# A minibinder against a Nocardioides DUF2384 protein

The target was a DUF2384 domain-containing protein from Nocardioides: MAEQVGPDFYDERSLAEVLGSAEEPLATADVKAMREGKDVLALPTADGHWVFPTWQVADGAILPGIPDVLAAFASAPVWSVGLWLTTSDERWGGRTPVEALGAGETAAVVEEAAATAARWA

The starting design was a 72-residue minibinder: SRSRILVDPLAEFPEGISPDLYRAMESIAQAADIMSDEEFEPHLEFALKLAKKDSPEAYEKFKKVIEKVKKQ

The predicted pose of the binder on its target:
């Protein structure tokens, strides 16, 4: 089980359902466009599908800062980015980068993502 | 399975490898069985790059990990 990066995942349909509403439903094509635009962390699986960690969705929207983190890690493997986002660190007072994003600390998280990506290059 | 093939080789890495390499190896170990081939191969190459930055010993060890995985 990919317990730290998940443990729960949406597929394209269920992500469309949580981001959409009865008034403004999303289709899987909208999720595909978000994935291709790097607006959401998408993890390709061995069976040819995509899964999306549920922790990046709050109040029917992708957490602010996720696209900027993905842009900072543009050349990195997405599973490593997922692990980075979910690893607690003293830099965040023992929280994860995701938890820091949820607390509104977007600029600090994006800056650290860029520094990390530079070390990985 | 990829995870079964990886367990023993990854456990043989010495303590004290860089945090970056450790994290790369951990992400492979956690997600190996569900990664697509398109993601798995570049992820192995990424970890190999980090192993090379760590030491010639880590590099040669990780090359053997890659060989074991590709034999399956």
């Amino acid at each position: 089980m990919a317990e730290q990066v998940g443990p729960d995942f949406y597929d394209e349909r269920s992500l469309a359902e949580v981001l959409g509403s009865a008034e403004e439903p999303l289709a899987t094509a909208d999720v595909k466009a978000m994935r291709e635009g790097k607006d959401v962390l998408a993890l390709p699986t061995a069976d040819g599908h995509w899964v999306f960690p549920t922790w990046q969705v709050a109040d029917g929207a992708i957490l602010p800062g996720i696209p900027d983190v993905l842009a900072a890690f543009a050349s990195a493997p997405v599973w490593s980015v997922g692990l980075w986002l979910t690893t607690s660190d003293e830099r965040w007072g023992g929280r994860t980068p995701v938890e820091a994003l949820g607390a509104g600390e977007t600029a600090a998280v994006v800056e650290e993502a860029a520094a990390t990506a530079a070390r990985w290059a | 399975s990829r995870s079964r093939i990886l367990v023993d080789p990854l456990a043989e890495f010495p303590e004290g490898i860089s945090p970056d390499l450790y994290r790369a190896m951990e992400s492979i170990a956690q997600a190996a069985d569900i990664m697509s081939d398109e993601e798995f191969e570049p992820h192995l190459e990424f970890a190999l790059k980090l192993a090379k930055k760590d030491s010639p010993e880590a590099y040669e060890k990780f090359k053997k990990v890659i060989e074991k995985v590709k034999k399956q």

The site ran from the target's P44, T45 and A46, across P77 and a helical stretch bearing W79, S80, L83 and W84, to R119, W120 and A121. The binder covered it with helices 2 and 3 and the loop between them. Every structure and binding outcome here came from prediction, with nothing measured.

## Helix 2 and the middle of the site

The first variant carried R23Q. The binder's R23 lay against the target's L83, W84 and W120, close to the like charge of R119. Predicted binding was much higher, and this became the best design so far. Q23 kept the hydrophobic contacts and added a hydrogen bond to the backbone of target S80. Removing a positive charge from beside R119 probably relieved repulsion. R23Q was carried forward.

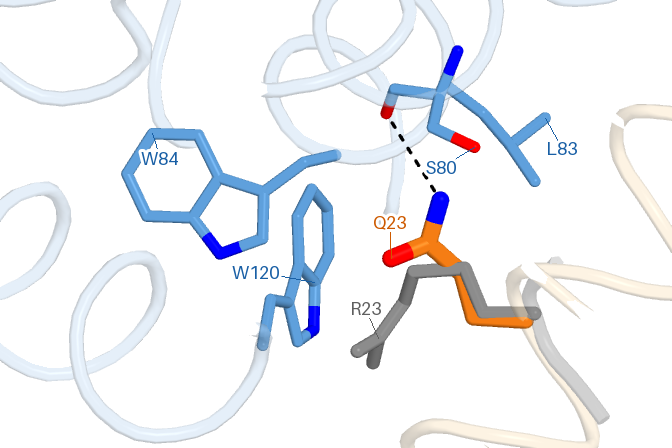
R23Q, with the old side chain in gray, the new one in orange, and target S80, L83, W84 and W120 in blue. Dashes in these pictures mark polar contacts in a single prediction; a bond that most other predictions lack is treated as absent in the text.

Next came S27W with H43V. Both original residues hydrogen-bonded to target S80, with S27 also touching the target's L83 and H43 its P77. Relative to the best design so far, the pair made the modelled interaction much weaker. The binder shifted: W27 met target P7, W79, G82 and L83, V43 met W79, and binder D20 lost its hold on target R119 and W120. Added bulk or the loss of polar partners for S80 could have been responsible.

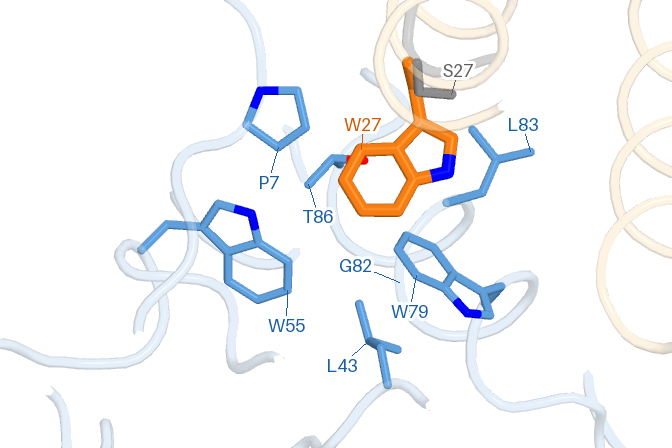
S27W, with the old binder laid onto the new pose, among target residues including P7, W79, G82 and L83.

I34L changed the end of helix 2, where isoleucine touched target T45 and W79 and made a main-chain hydrogen bond with A46. The prediction was a loss of binding. Leucine kept the hydrogen bond and the W79 contact but no longer touched T45, suggesting that its branching suited this corner less well.

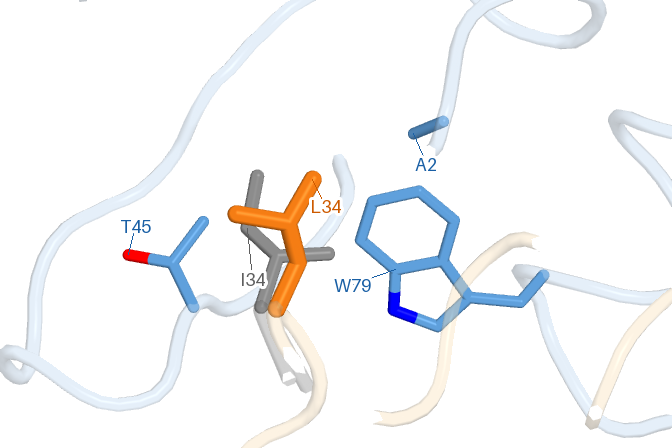
I34L beside target A2, T45 and W79.

P19K replaced a helix 2 proline that had no consistent contact with the target. Predicted binding held steady, and the mutation was not kept. K19 formed a salt bridge with target D89, while binder Q23 lost its contacts with target S80, W84 and W120. These changes may have cancelled out.

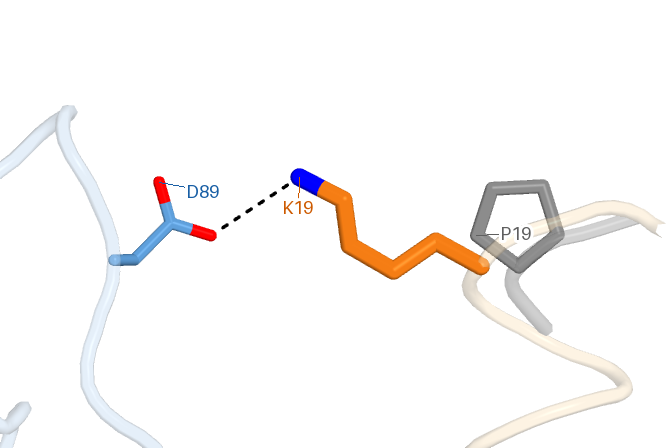
P19K and target D89.

## Around the target's W79 and S80

A31L and E39F were tried together. Both original residues rested on target W79, and E39 also reached P44. The pair made the predicted interaction much weaker than that of the best design so far. The binder could not be placed reliably, leaving no new contacts to interpret. Crowding around W79 was plausible, but neither mutation could be singled out.

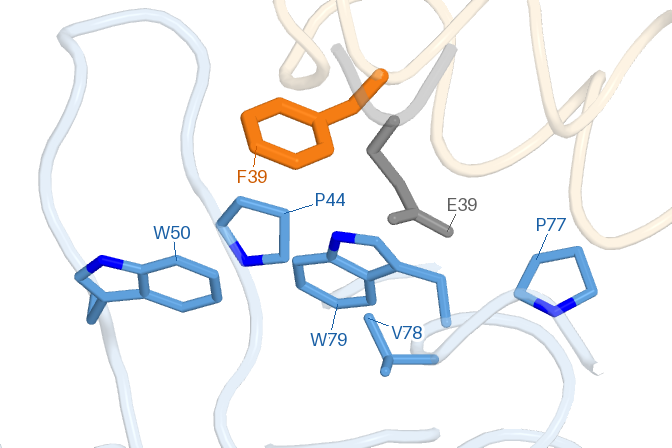
E39F with target P44, W50, P77, V78 and W79.

Another variant combined I34Q, at the contact with target T45, A46 and W79, with F46M, where the binder's ring spanned target P77 and W120. The computed result was a loss of binding. Q34 kept A46 and W79 but lost T45, while M46 retained the ring's partners. Hydrogen bonds from binder H43 to target S80 and from binder K49 to target W120 disappeared, although H43 gained one to the W79 backbone. The more flexible side chains may have seated the helices less firmly.

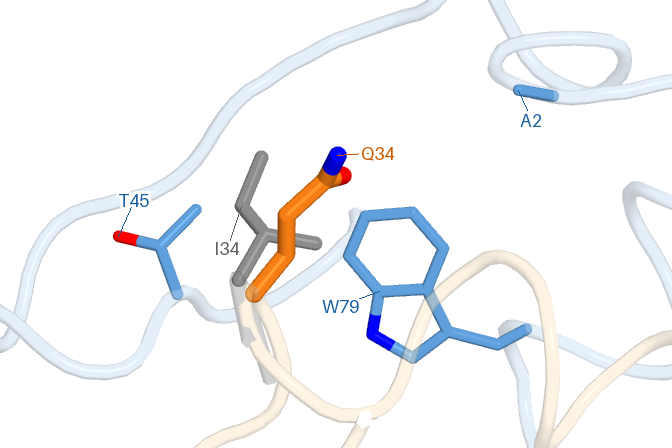
I34Q beside target A2, T45 and W79.

H43Y altered the helix 3 histidine that touched target P77 and hydrogen-bonded to S80. Predicted binding was much lower, and no dependable arrangement of the complex emerged. Tyrosine is longer and carries its polar group farther out, so it probably could not fit where histidine did.

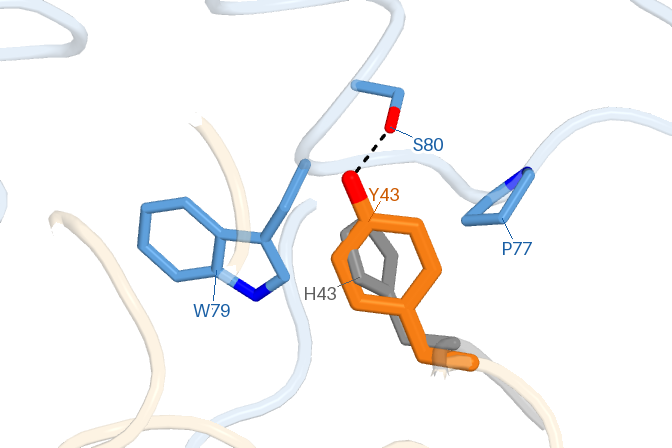
H43Y with target P77, W79 and S80.

## Beside the target's L83 and W120

P19K returned, this time with Q30R. The binder's P19 had no regular partner, and its Q30 only grazed target M1 through Q4 and L83. Compared with the best design so far, the modelled interaction was weaker. K19 again paired with target D89 and R30 leaned on L83, but binder Q23 lost its contacts with target S80, L83 and W84. Since P19K alone had been neutral, Q30R was the likely cause, perhaps by displacing Q23 from L83.

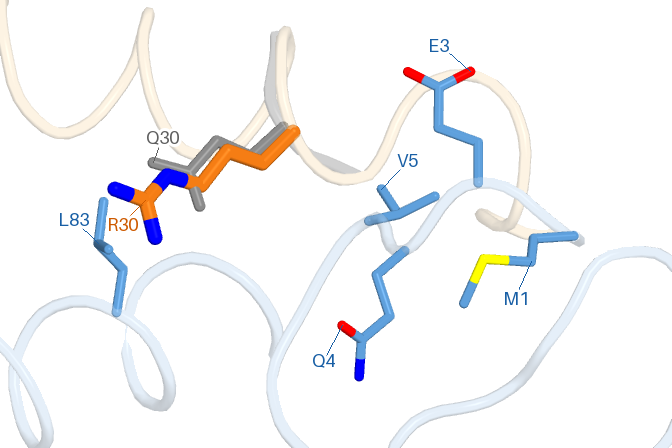
Q30R with target M1, E3, Q4, V5 and L83.

K49R changed a helix 3 lysine that hydrogen-bonded to the backbone of target W120. The prediction was essentially no change in binding, so lysine stayed. Arginine reached the backbones of both W120 and A121, and binder D20 gained packing against target R119. An extra hydrogen bond at the rim may be worth little when water competes for it.

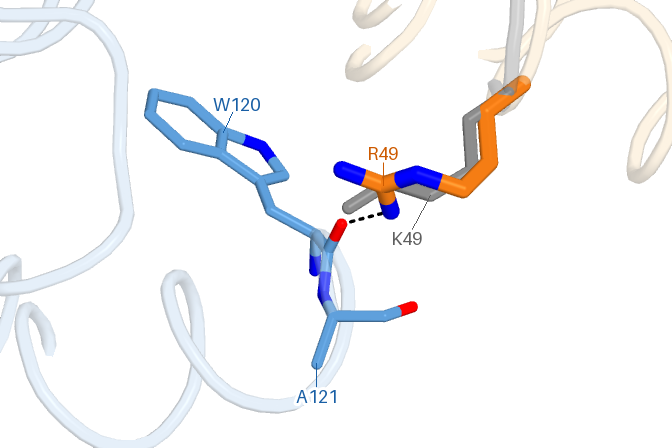
K49R beside target W120 and A121.

Q23K replaced the glutamine that bonded to the target's S80 backbone and lay against L83, W84 and W120. Computed binding was much lower. Lysine touched only target L83 and T87. Both positive residues tried here had now fared much worse than glutamine, supporting the idea that a cation was unwelcome on this hydrophobic patch near target R119.

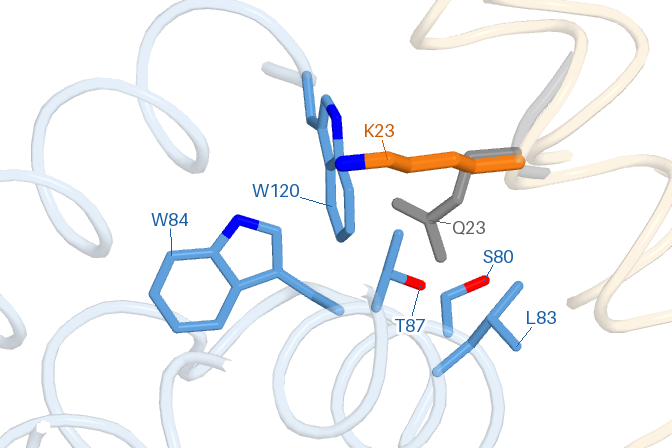
Q23K with target S80, L83, W84, T87 and W120.

## The contacts on the two tryptophans, W79 and W120

E39D was paired with L50F. The binder's E39 lay along target P44 and W79, and its L50 touched W120. The pair was predicted to be a loss. The shorter aspartate reached only P44, while F50 stayed on W120. Binder S27 and Q30 gained contacts, but D20, Q23 and H43 lost contacts with target W120, W84 and S80, respectively. Shorter reach at one end of helix 3 or extra bulk at the other could have explained it.

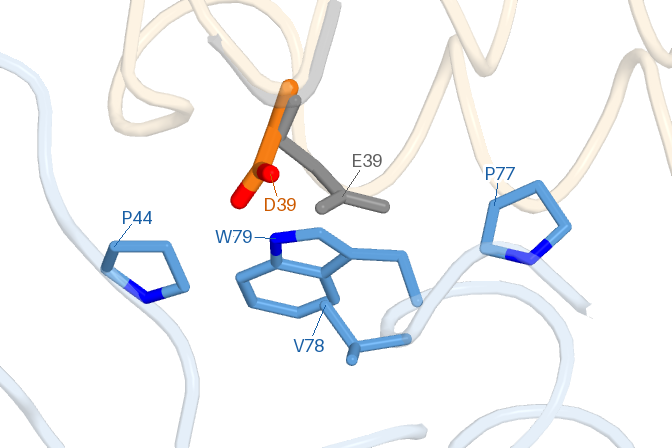
E39D with target P44, P77, V78 and W79.

M35Q changed the binder's loop methionine, which rested on target W79. It made the predicted interaction much weaker than that of the best design so far. Glutamine still touched W79 and even hydrogen-bonded to it, and binder S27 and Q30 gained contacts, though H43 lost its bond to target S80. The contacts alone hardly explained so large a drop. Possibly the new bond did not repay the cost of burying an amide where a hydrophobic side chain had been.

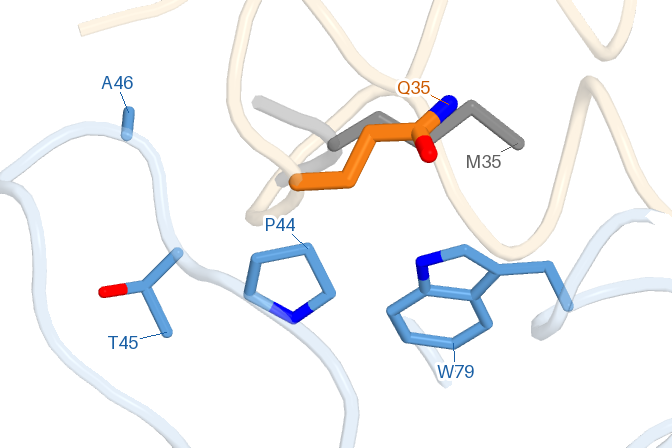
M35Q with target P44, T45, A46 and W79.

S27Y replaced the serine that hydrogen-bonded to target S80 and touched L83. Predicted binding was much lower, and the binder's placement became uncertain. Together with the earlier variant containing S27W, this suggested that helix 2 ran too close to the target here to admit an aromatic ring.

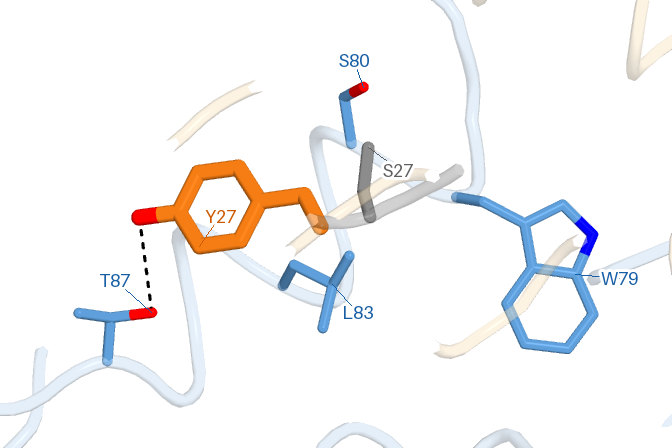
S27Y with target W79, S80, L83 and T87.

K49R and L50F were then combined. Both original residues engaged target W120, the lysine through a hydrogen bond to its backbone and the leucine through packing. Against the best design so far, the modelled interaction was much weaker. The new residues kept those roles, but binder D20 lost its packing on W120, K53 its bond to target R119, and H43 traded target S80 for the W79 backbone. Because K49R alone had been neutral, the phenylalanine's bulk was the likelier culprit. Its milder showing alongside E39D suggested that the combination also mattered.

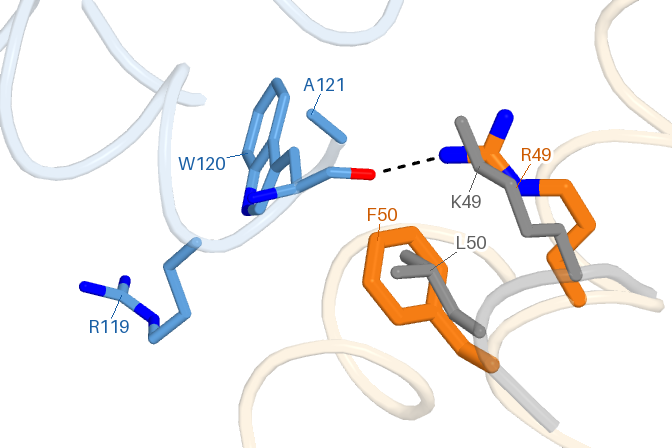
K49R and L50F beside target R119, W120 and A121.

I34V shortened the isoleucine that met target T45, A46 and W79. The computed outcome was no appreciable change in binding, and isoleucine was retained. Valine kept the A46 hydrogen bond and the W79 contact but lost T45, just as leucine and glutamine had. Losing T45 therefore could not by itself explain the leucine result. The beta branching shared by valine and isoleucine seemed the more relevant feature.

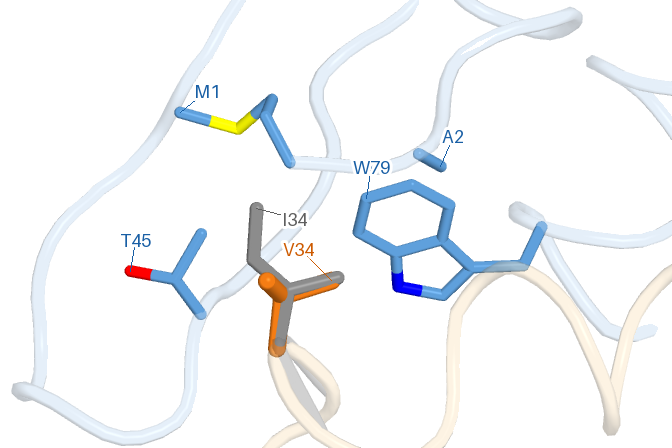
I34V with target M1, A2, T45 and W79.

A31F came with P42K. The binder's A31 touched target W79, while P42, in helix 3, made no lasting contact. Predicted binding was much higher, and this became the best design so far. F31 lay against W79, and K42 just brushed target P77. Binder S27 gained packing on target S80, and E39 on V78. Binder H43 exchanged its earlier S80 hydrogen bond for bonding to the target backbone, and L50 left W120. Aromatic packing on W79 was an attractive explanation, but removing a proline could also have improved helix 3, and neither mutation was tested alone.

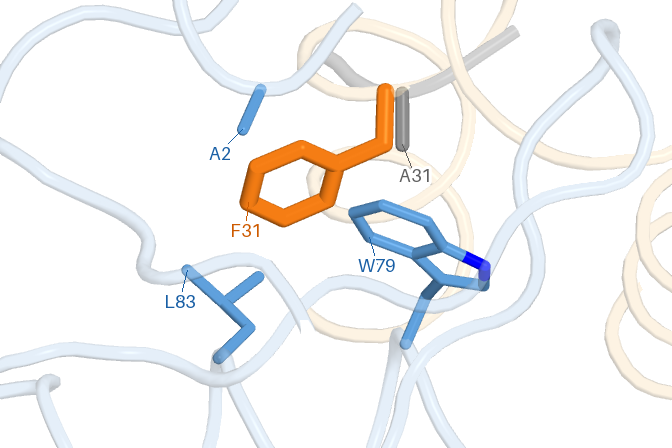
A31F with target A2, W79 and L83.

## The whole interface

The best design overall carried R23Q, A31F and P42K: SRSRILVDPLAEFPEGISPDLYQAMESIAQFADIMSDEEFEKHLEFALKLAKKDSPEAYEKFKKVIEKVKKQ

Its interface was confidently modelled, and it was predicted to bind much better than the starting design.

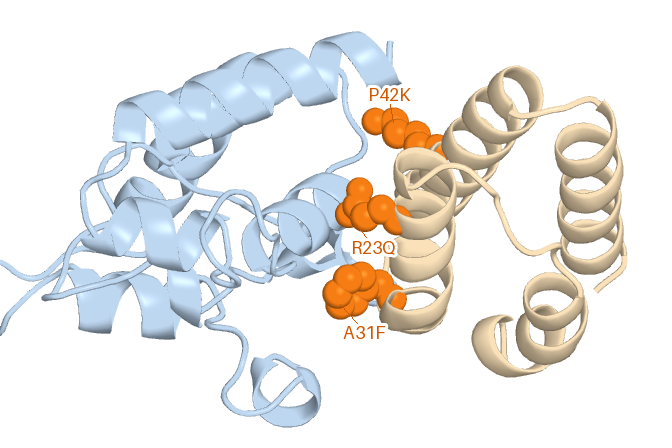
The final complex, with the target in pale blue, the binder in pale orange, and the side chains changed by R23Q, A31F and P42K as orange spheres.

The predictions favored a largely hydrophobic surround for the target's W79: methionine at binder position 35, a beta-branched residue at 34 with its backbone bonded to target A46, and the long side chain of E39 alongside. Phenylalanine at 31 was favored together with lysine in place of proline at 42. Near the target's S80, the preferred binder residues were polar and modest in size, with serine at 27, histidine at 43 and neutral glutamine at 23. At the far end, the best design retained D20 for a salt bridge with target R119, F46 against P77 and W120, and K49 and K53 for hydrogen bonds to the target's terminal backbone.

The predictions argued against a positive charge at binder position 23, tyrosine at 27 or 43, leucine at 34 and glutamine at 35, and less directly against arginine at 30 and phenylalanine at 50. Extra polar contacts at the rim, from positions 19 and 49, brought no predicted benefit.